The target is vertebrate glutathione S-transferase kappa 1.

Target sequence: MGPVPRTLELFYDVLSPYSWFGFEVLCRYKNIWNINLQLRPTLIAGIMKDSGSLSAMRFLTAVNMEHPEMLEKVSRELWMRVWSRDEDISEPQSILAAAEKAGMSTEQAQVLLEEMSTPKVKNKLKETTEAACKYGAFGLPVTVAHLDGQTHMLFGSDRMELLAHLLGEKWMGPVPPAINAKL

Starting minibinder sequence: MKRLRKRVAKFFEKYAENLGDDERKGYYDFLKENNVDLDKMLDKMAEILMEAVRELLKDILEEKGEELPKDDEEVLDTFFKDDEEIDDFIRRFF

The two are predicted to dock like this:
């Protein structure tokens, strides 16, 4: 429709398989719906005090700050480690392995492993988590759509058809026909 | 933990029921294609939730000078008023 992409923010934590569902749907639709999809790693523990993903989400925050083009792939790999392979995401060696498998060089990943412990990265994850709360989040995933100067918050991965309606776009299910993609 | 596991399973069933047939098939195909064992996923979700509840209740009780119950069922009964609150917590967390 218009040439200017609409901005969607997806707040997520890899400890949520439903965040994974929403993530994969939005990644598949971003070019179909002409969406500027901003992926926002968030700590559900900051909303609900769960510490199980802290290191992983700090690492993703560092990826987002320094190599945002890799954020989608590294996030996907961390979900696969937890839910597909029952593998660790808390230890530095595990996070390094995930980043390498996602396509980061060992050198890049090692720099980010050091950076994730800095106040800069720690504060950014906190700020992102607080931003989700300010939008009214009380859980994850949360999608924030910025449409014509208005802001819409949707809670849950099962809101994608409503999101399509708000965007004036067609919902074609979680795997649209124009993409050979997997959830 | 059996109580929480049952509620997590019901949450997943309700999530799947609220989808259209094509959407439901899409999500089940997604799980299969990524080698996600549904029973293991539900078990892990319940474990994550139980740990989260223990940590949240521990913080509340420490402010009161009280100790966390050792029995998981007692932890759930202390933190949640009823099963509806458990279901809401699951929905919010996942």
């Amino acid at each position: 429709m218009g040439p200017v992409p609409r901005t969607l923010e997806l707040f997520y934590d890899v400890l949520s398989p439903y965040s994974w569902f929403g993530f994969e749907v939005l990644c598949r639709y971003k070019n179909i719906w002409n969406i500027n999809l901003q992926l926002r790693p968030t700590l559900i523990a900051g909303i609900m005090k769960d510490s199980g993903s802290l290191s992983a989400m700090r690492f993703l925050t560092a990826v987002n700050m320094e190599h945002p083009e890799m954020l989608e792939k590294v996030s996907r790999e961390l979900w696969m480690r937890v839910w597909s392979r029952d593998e660790d995401i808390s230890e530095p060696q595990s996070i390094l392995a995930a980043a390498e498998k996602a396509g980061m060089s060992t050198e890049q990943a090692q720099v980010l492993l050091e950076e994730m412990s800095t106040p800069k990265v720690k504060n950014k994850l906190k700020e992102t988590t607080e931003a989700a709360c300010k939008y009214g989040a009380f859980g994850l995933p949360v999608t924030v759509a910025h449409l014509d100067g208005q802001t819409h918050m949707l809670f849950g991965s099962d809101r994608m058809e409503l999101l399509a309606h708000l965007l004036g776009e067609k919902w074609m299910g979680p795997v649209p026909p124009a993409i050979n993609a997997k959830l | 933990m059996k109580r929480l596991r049952k509620r997590v399973a019901k949450f997943f069933e309700k999530y799947a029921e609220n989808l259209g047939d094509d959407e439901r098939k899409g999500y089940y195909d997604f799980l299969k294609e990524n080698n996600v064992d549904l029973d293991k996923m539900l078990d892990k979700m319940a474990e994550i939730l139980m740990e989260a509840v223990r940590e949240l209740l521990k913080d509340i009780l420490e402010e009161k000078g009280e100790e966390l119950p050792k029995d998981d069922e007692e932890v759930l009964d202390t933190f949640f008023k009823d099963d509806e609150e458990i279901d809401d917590f699951i929905r919010r967390f996942f």

All structures and binding effects described here were computed, not measured.

## Candidate 1: E23M

Carrying E23M, the binder was predicted to attach about as firmly as the starting design, which remained the running best. In the binder's second helix, E23 had touched target W171 and P174 and hydrogen-bonded to W171, but lay near the target's similarly charged E161. Methionine removed that charge and reached target F21, while binder D22 took up the hydrogen bond to W171. A more comfortable-looking fit did not guarantee a gain.

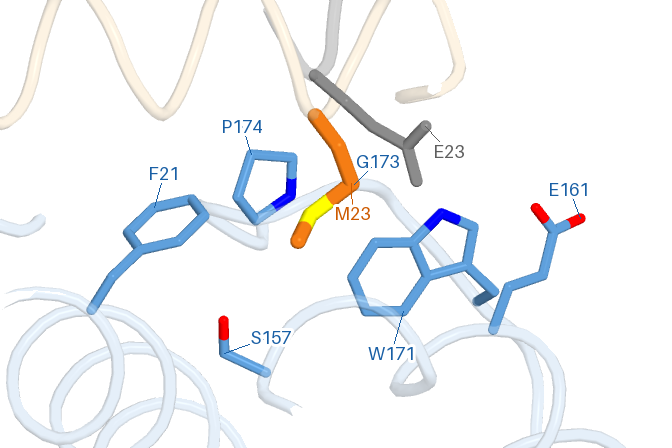
E23M near target F21, E161, W171 and P174, with the old side chain gray, the new one orange and target residues blue. These views use one predicted model apiece and draw its polar contacts as dashes; only those that persist from model to model count as bonds in the text.

## Candidate 2: E33R

In silico, the E33R variant's affinity was on par with the running best. Binder E33, also in the second helix, had no steady partner on the target. Arginine put a positive charge near target R28, apparently at little cost, perhaps because both flexible side chains could turn toward water. The replacement was not kept.

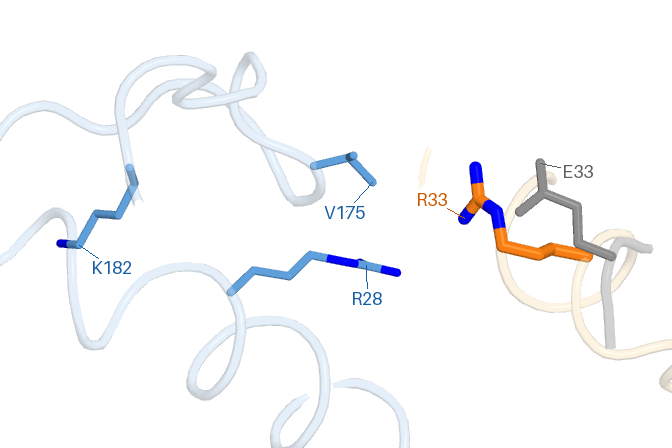
E33R with target R28, V175 and K182.

## Candidate 3: Y15H, G26A and Y27F

For predicted binding, Y15H, G26A and Y27F together were inconsequential, and none was kept. In the binder's first helix, H15 still touched target Y18 but lost tyrosine's contacts with F21 and D158 and its hydrogen bond to S157. In the second helix, A26 settled against target P174, while F27 kept target F21 and traded V25 and P174 for Y18. Gains and losses may have cancelled.

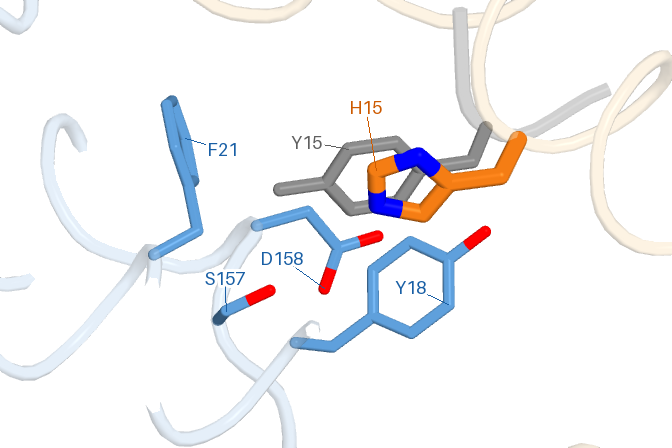
Y15H with target Y18, F21, S157 and D158.

## Candidate 4: E55S

In a word, the prediction for E55S was neutral. Glutamate, in the binder's third helix, had only grazed target K49, whereas the shorter serine hydrogen-bonded to target D50. Such bonds often add little because they replace bonds to water, which may have applied here. The starting design remained the running best.

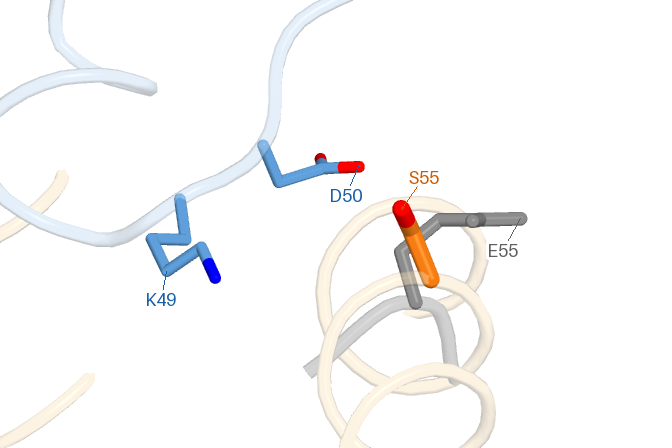
E55S beside target K49 and D50.

## Candidate 5: E23M, E55S and L56E

The computed effect of E23M, E55S and L56E on affinity was beneficial, and this candidate became the running best. Binder M23 lay among target F21, M160, W171 and P174, a nonpolar patch suited to methionine, and binder D22 again bonded to W171. In the third helix, S55 had no steady contact, and E56 brushed target I47 where leucine had had no partner.

E23M and E55S had each been neutral alone, so the gain could have come from L56E or from the combination. The contacts did not settle which.

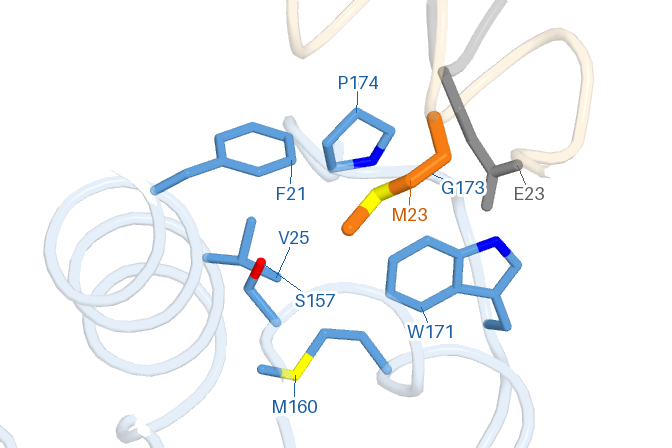
E23M among target F21, M160, W171 and P174.

## Candidate 6: Y27L and A52L

Y27L and A52L yielded a binder expected to grip just as firmly as the running best, and neither was kept. Binder Y27 had by now been touching target F21 and Y18 and hydrogen-bonding to the latter; the smaller leucine reached only F21. In the third helix, L52 met target M48, which alanine had not, possibly making up the loss.

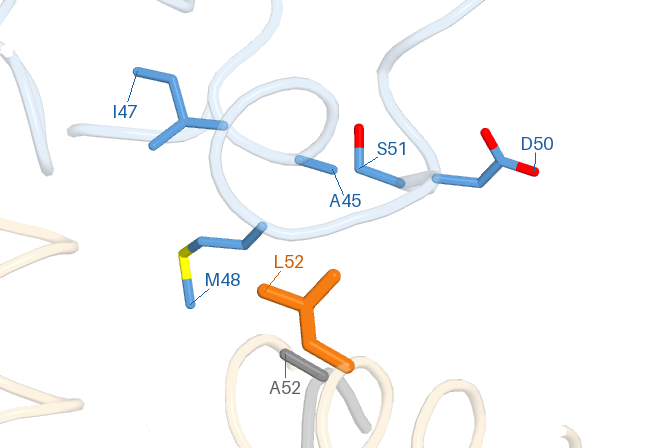
A52L with target A45, I47, M48 and S51.

## Candidate 7: N34S

With N34S, the binder was modelled as attaching with equal firmness, so the running best stood. Like asparagine, serine at this second-helix position rested against target W20 and made a backbone hydrogen bond with target S84. Those interactions apparently did not require the longer amide side chain.

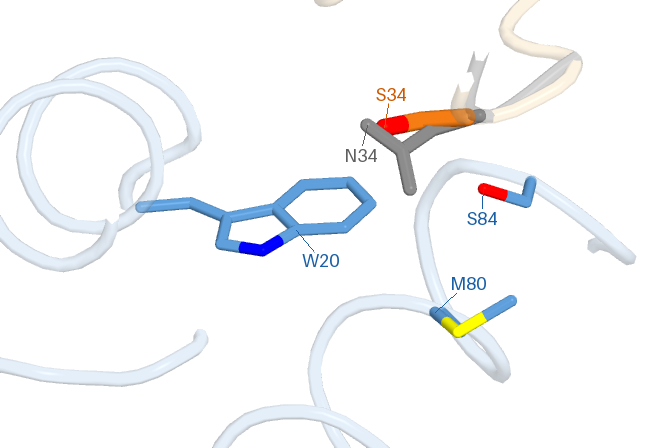
N34S with target W20, M80 and S84.

## Candidate 8: F11W, Y15N and D22N

The variant with F11W, Y15N and D22N had a computed affinity level with the running best and was set aside. Binder W11, in the first helix, leaned on target Y18 as phenylalanine had. N15 hydrogen-bonded to that same ring's residue but gave up target S157 and D158. Binder N22 kept the bond to target W171 while removing a negative charge near E161. That relief may have offset the lost packing, though no replacement was tested alone.

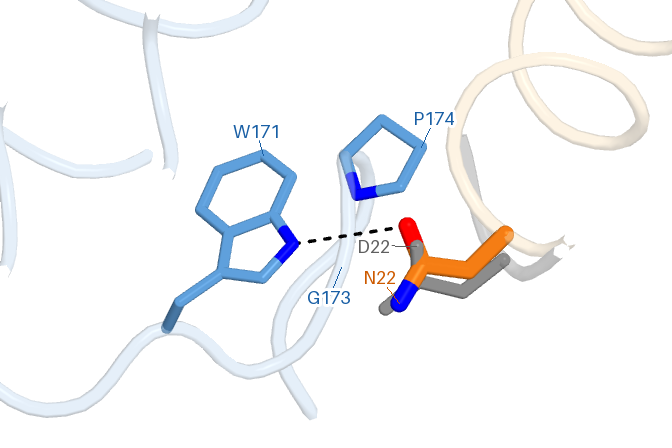
D22N beside target W171, G173 and P174.

## Candidate 9: F30W and V36F

For binding to the target, F30W with V36F was predicted to be very harmful, and the pair was rejected. In the second helix, W30 touched the same target residues as phenylalanine: W20, F21 and E24. In the following loop, F36 kept valine's contacts with target W20 and W83 and added S84.

The losses appeared elsewhere: binder Y27 stopped packing against target Y18, binder F94 against target S16, and binder R91 lost its salt bridge to target D158. Two enlarged side chains around W20 may have shifted the whole binder, but neither could be blamed individually.

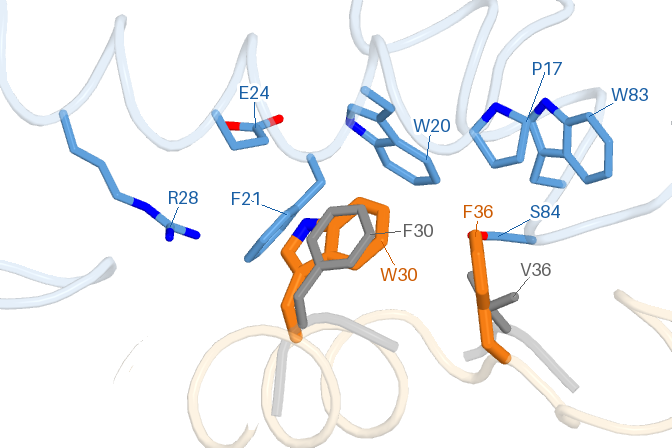
F30W and V36F with target W20, F21, E24, W83 and S84.

## Candidate 10: G26M

If I had to sum up G26M's predicted binding in a word, it would be worse. Glycine, in the second helix, had scarcely met target F21 and P174, and methionine pressed against both. However, binder D22 lost its hydrogen bond to target W171, and binder M45 lost target Y18. Despite a new salt bridge from binder D59 to target K49, the long side chain may have acted as a wedge. Glycine stayed.

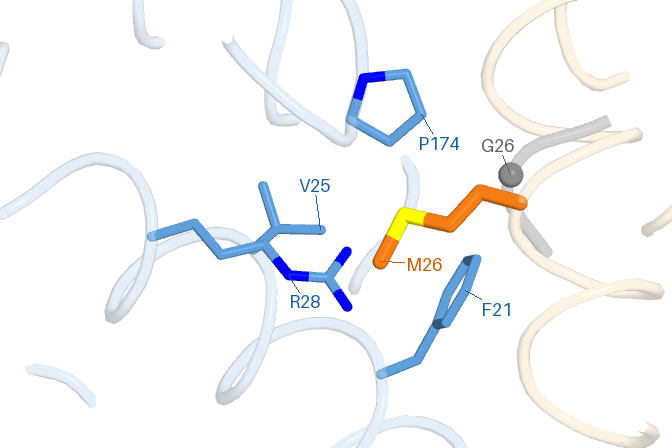
G26M with target F21, V25, R28 and P174.

## Candidate 11: Y15W, R91W and R92I

From Y15W, R91W and R92I, no net effect on affinity was expected, and none was carried forward. Binder W15 retained only target Y18. In the fifth helix, W91 stayed against target F155 but gave up both a salt bridge to D158 and a like-charge approach to R159. Binder I92 kept target F138 without the backbone hydrogen bond to L140. These polar contacts seemed dispensable, or else were compensated.

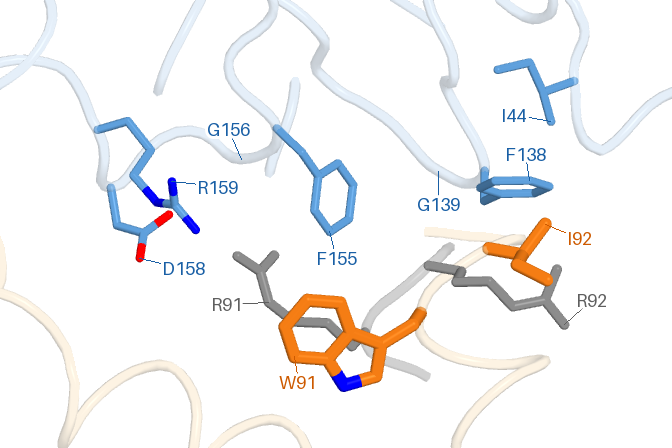
R91W and R92I with target F138, F155, D158 and R159.

## Candidate 12: R91M

R91M yielded a binder predicted to grip more firmly, and it became the running best. Arginine had lain against target F155, attracted by target D158 but close to the positive R159. Methionine kept the F155 contact with no charge at all. Binder F93 also traded target I44 for S51, and binder R92 lost its backbone bond to target L140. A plausible reading is that the salt bridge had not repaid the cost of holding a charge beside an aromatic ring and another arginine.

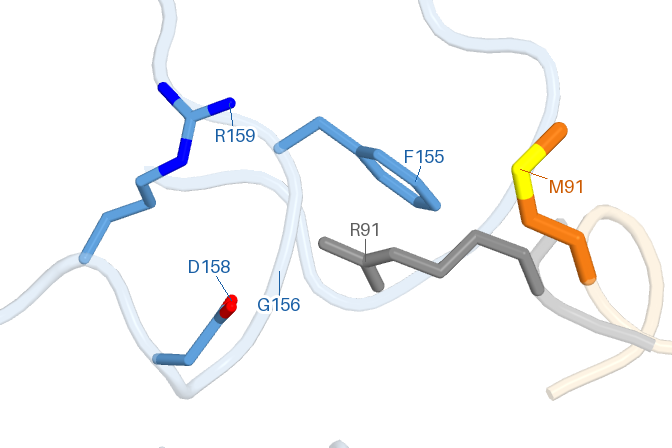
R91M beside target F155, D158 and R159.

## Candidate 13: M23Y and M45Y

Carrying M23Y and M45Y, the binder was predicted to attach far less firmly, so both methionines stayed. Binder Y23 lost target M160, although it reached D158 and hydrogen-bonded to the backbone of S157. In the third helix, Y45 kept methionine's partners, target P17, Y18 and W83. Meanwhile binder F11 and L19 lost target Y18 and D158, respectively, and binder D22 lost its bond to W171. One or both rigid rings may have fitted poorly where a flexible chain could adapt.

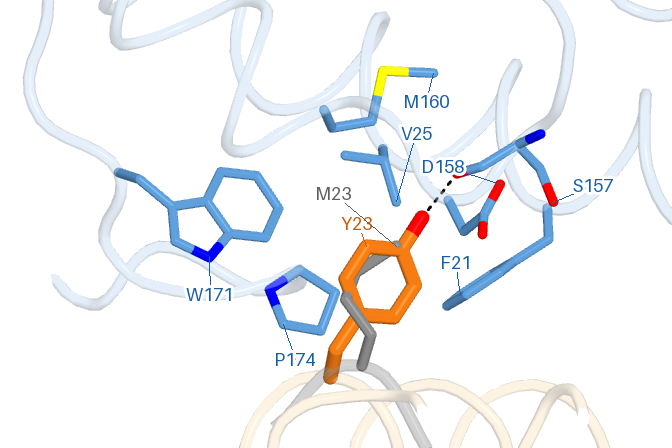
M23Y among target F21, S157, D158, M160 and W171.

## Candidate 14: Y27W and E51K

In silico, the affinity of the variant with Y27W and E51K improved over the running best, and both were carried forward. Binder Y27 had at this stage touched only target F21, whereas tryptophan's broader ring system spanned P17, Y18 and F21. Position 51, in the third helix, had no steady contact before or after. The added packing was the more visible explanation, but a longer-range effect of the charge reversal could not be excluded.

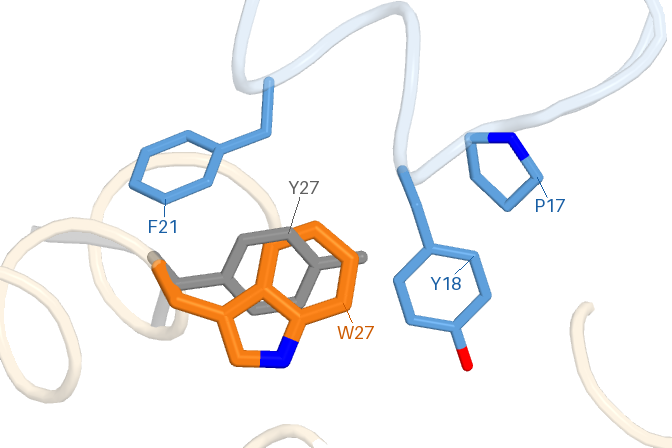
Y27W with target P17, Y18 and F21.

## Candidate 15: F12D

For modelled binding, F12D was beneficial, and it joined the running best. Phenylalanine, in the binder's first helix, had made only glancing contact with target Y18, while aspartate formed a hydrogen bond to it. Tyrosine offers a hydroxyl as well as a ring, and this position seemed better placed to accept a hydrogen bond than to pack.

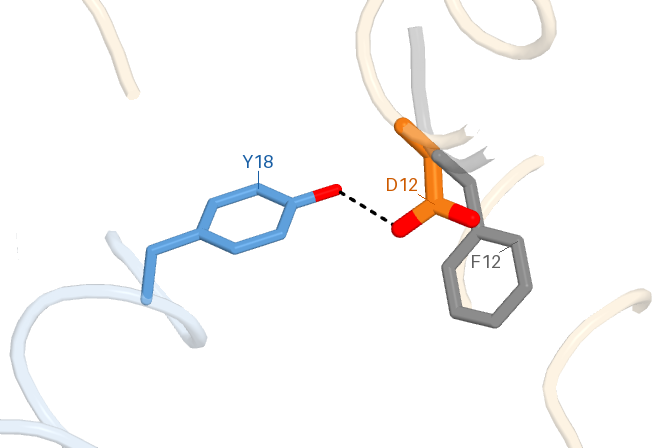
F12D beside target Y18.

## Candidate 16: D12K, M91D and F93L

Summed up in a word, the computed outcome of D12K, M91D and F93L was worse, and all were dropped. Binder K12 lost the hydrogen bond to target Y18, and the short, charged D91 hardly reached target F155. In the fifth helix, F93 had rested on target A45 and M48, whereas leucine merely skimmed L15, S16 and A45. Each replacement loosened a contact, so any could have contributed.

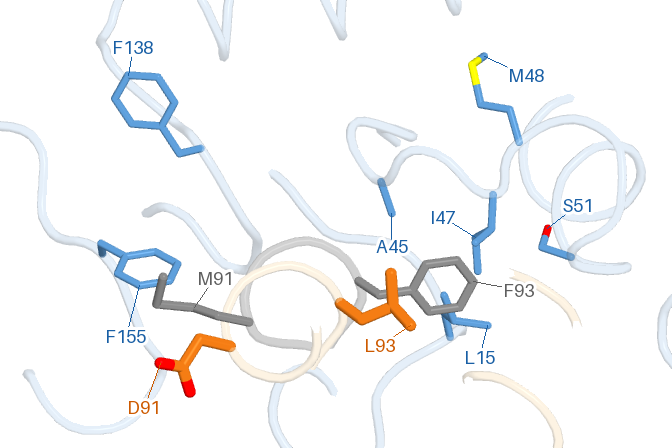
M91D and F93L with target L15, A45, M48 and F155.

## Candidate 17: D22P, A52V and F93Y

The expected effect of D22P, A52V and F93Y on affinity was negligible, leaving the running best unchanged. Binder P22 kept target P174, shedding both the bond to W171 and the charge near E161. Binder V52 gained target S51. Binder Y93 exchanged target M48 for S51 and hydrogen-bonded to the backbone of A45. These trades may have roughly balanced.

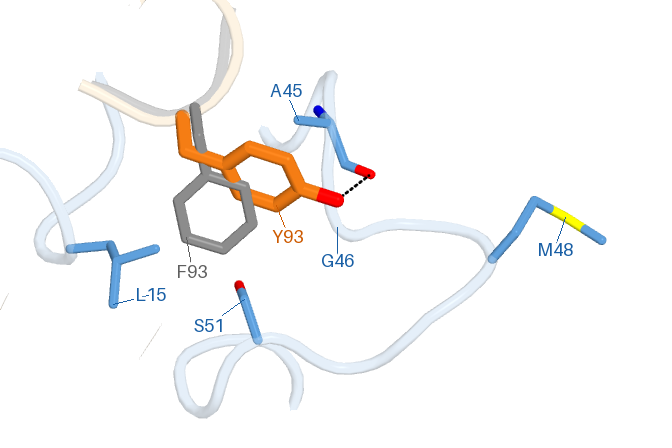
F93Y with target A45, M48 and S51.

## Candidate 18: V36I

V36I gave a binder predicted to hold the target just as firmly as the running best, and it was not kept. Isoleucine sat against target W20 and W83 as valine had, although binder F30 lost target E24 and binder F93 lost target A45. The loop apparently tolerated one more carbon without profiting from it.

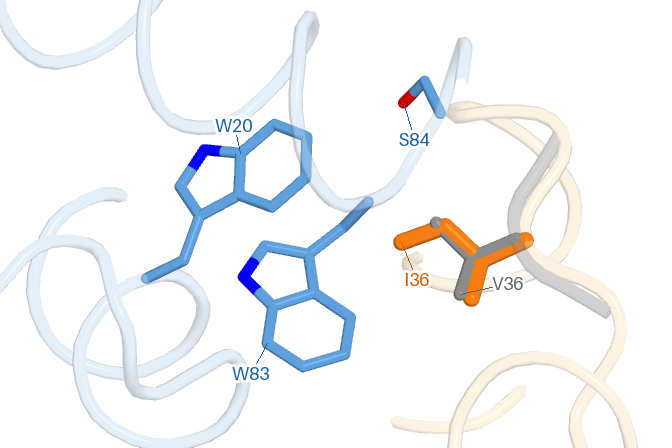
V36I beside target W20, W83 and S84.

## The overall best

Candidate 15 was the overall best, carrying F12D, E23M, Y27W, E51K, E55S, L56E and R91M. Its predicted binding was far better than the starting design's, and its interface was modelled with confidence.

Final sequence: MKRLRKRVAKFDEKYAENLGDDMRKGWYDFLKENNVDLDKMLDKMAEILMKAVRSELKDILEEKGEELPKDDEEVLDTFFKDDEEIDDFIMRFF

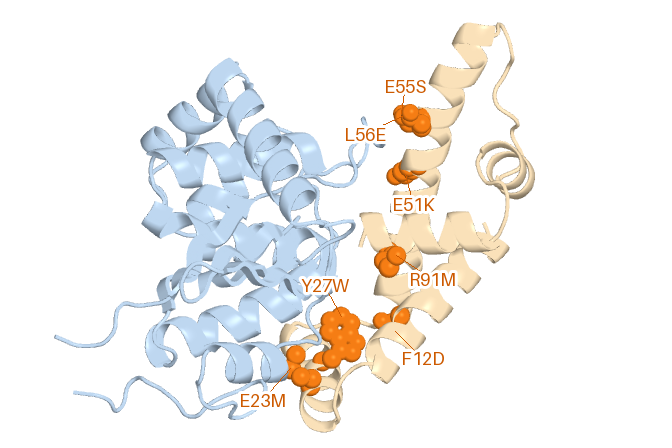
The whole final complex, with the target pale blue, the binder pale orange and side chains that differ from the start as orange spheres.

## What this target wants

The predictions favored broad nonpolar coverage of target P17, Y18, W20, F21 and W83, supplied by binder F11, Y15, W27, F30, V36, M41, M45, I48 and F94. Around that core, binder K44 formed a salt bridge with target D86, and binder Y15 and D22 hydrogen-bonded to target S157 and W171.

The clearest preferences, each isolated by a single replacement, were aspartate at binder position 12, bonding to target Y18, and uncharged methionine at 91, against target F155. Tryptophan at 27 and flexible methionine at 23 also suited their nonpolar surroundings, but improved predicted binding only alongside other replacements. Binder positions 15, 22 and 34 appeared tolerant.

The predictions argued against a long side chain at binder position 26, against larger aromatics at 30 and 36 together or at 23 and 45 together, and against loosening 12, 91 and 93 at once. Overall, they favored side chains that fitted their own patch while leaving the binder's core contacts in place.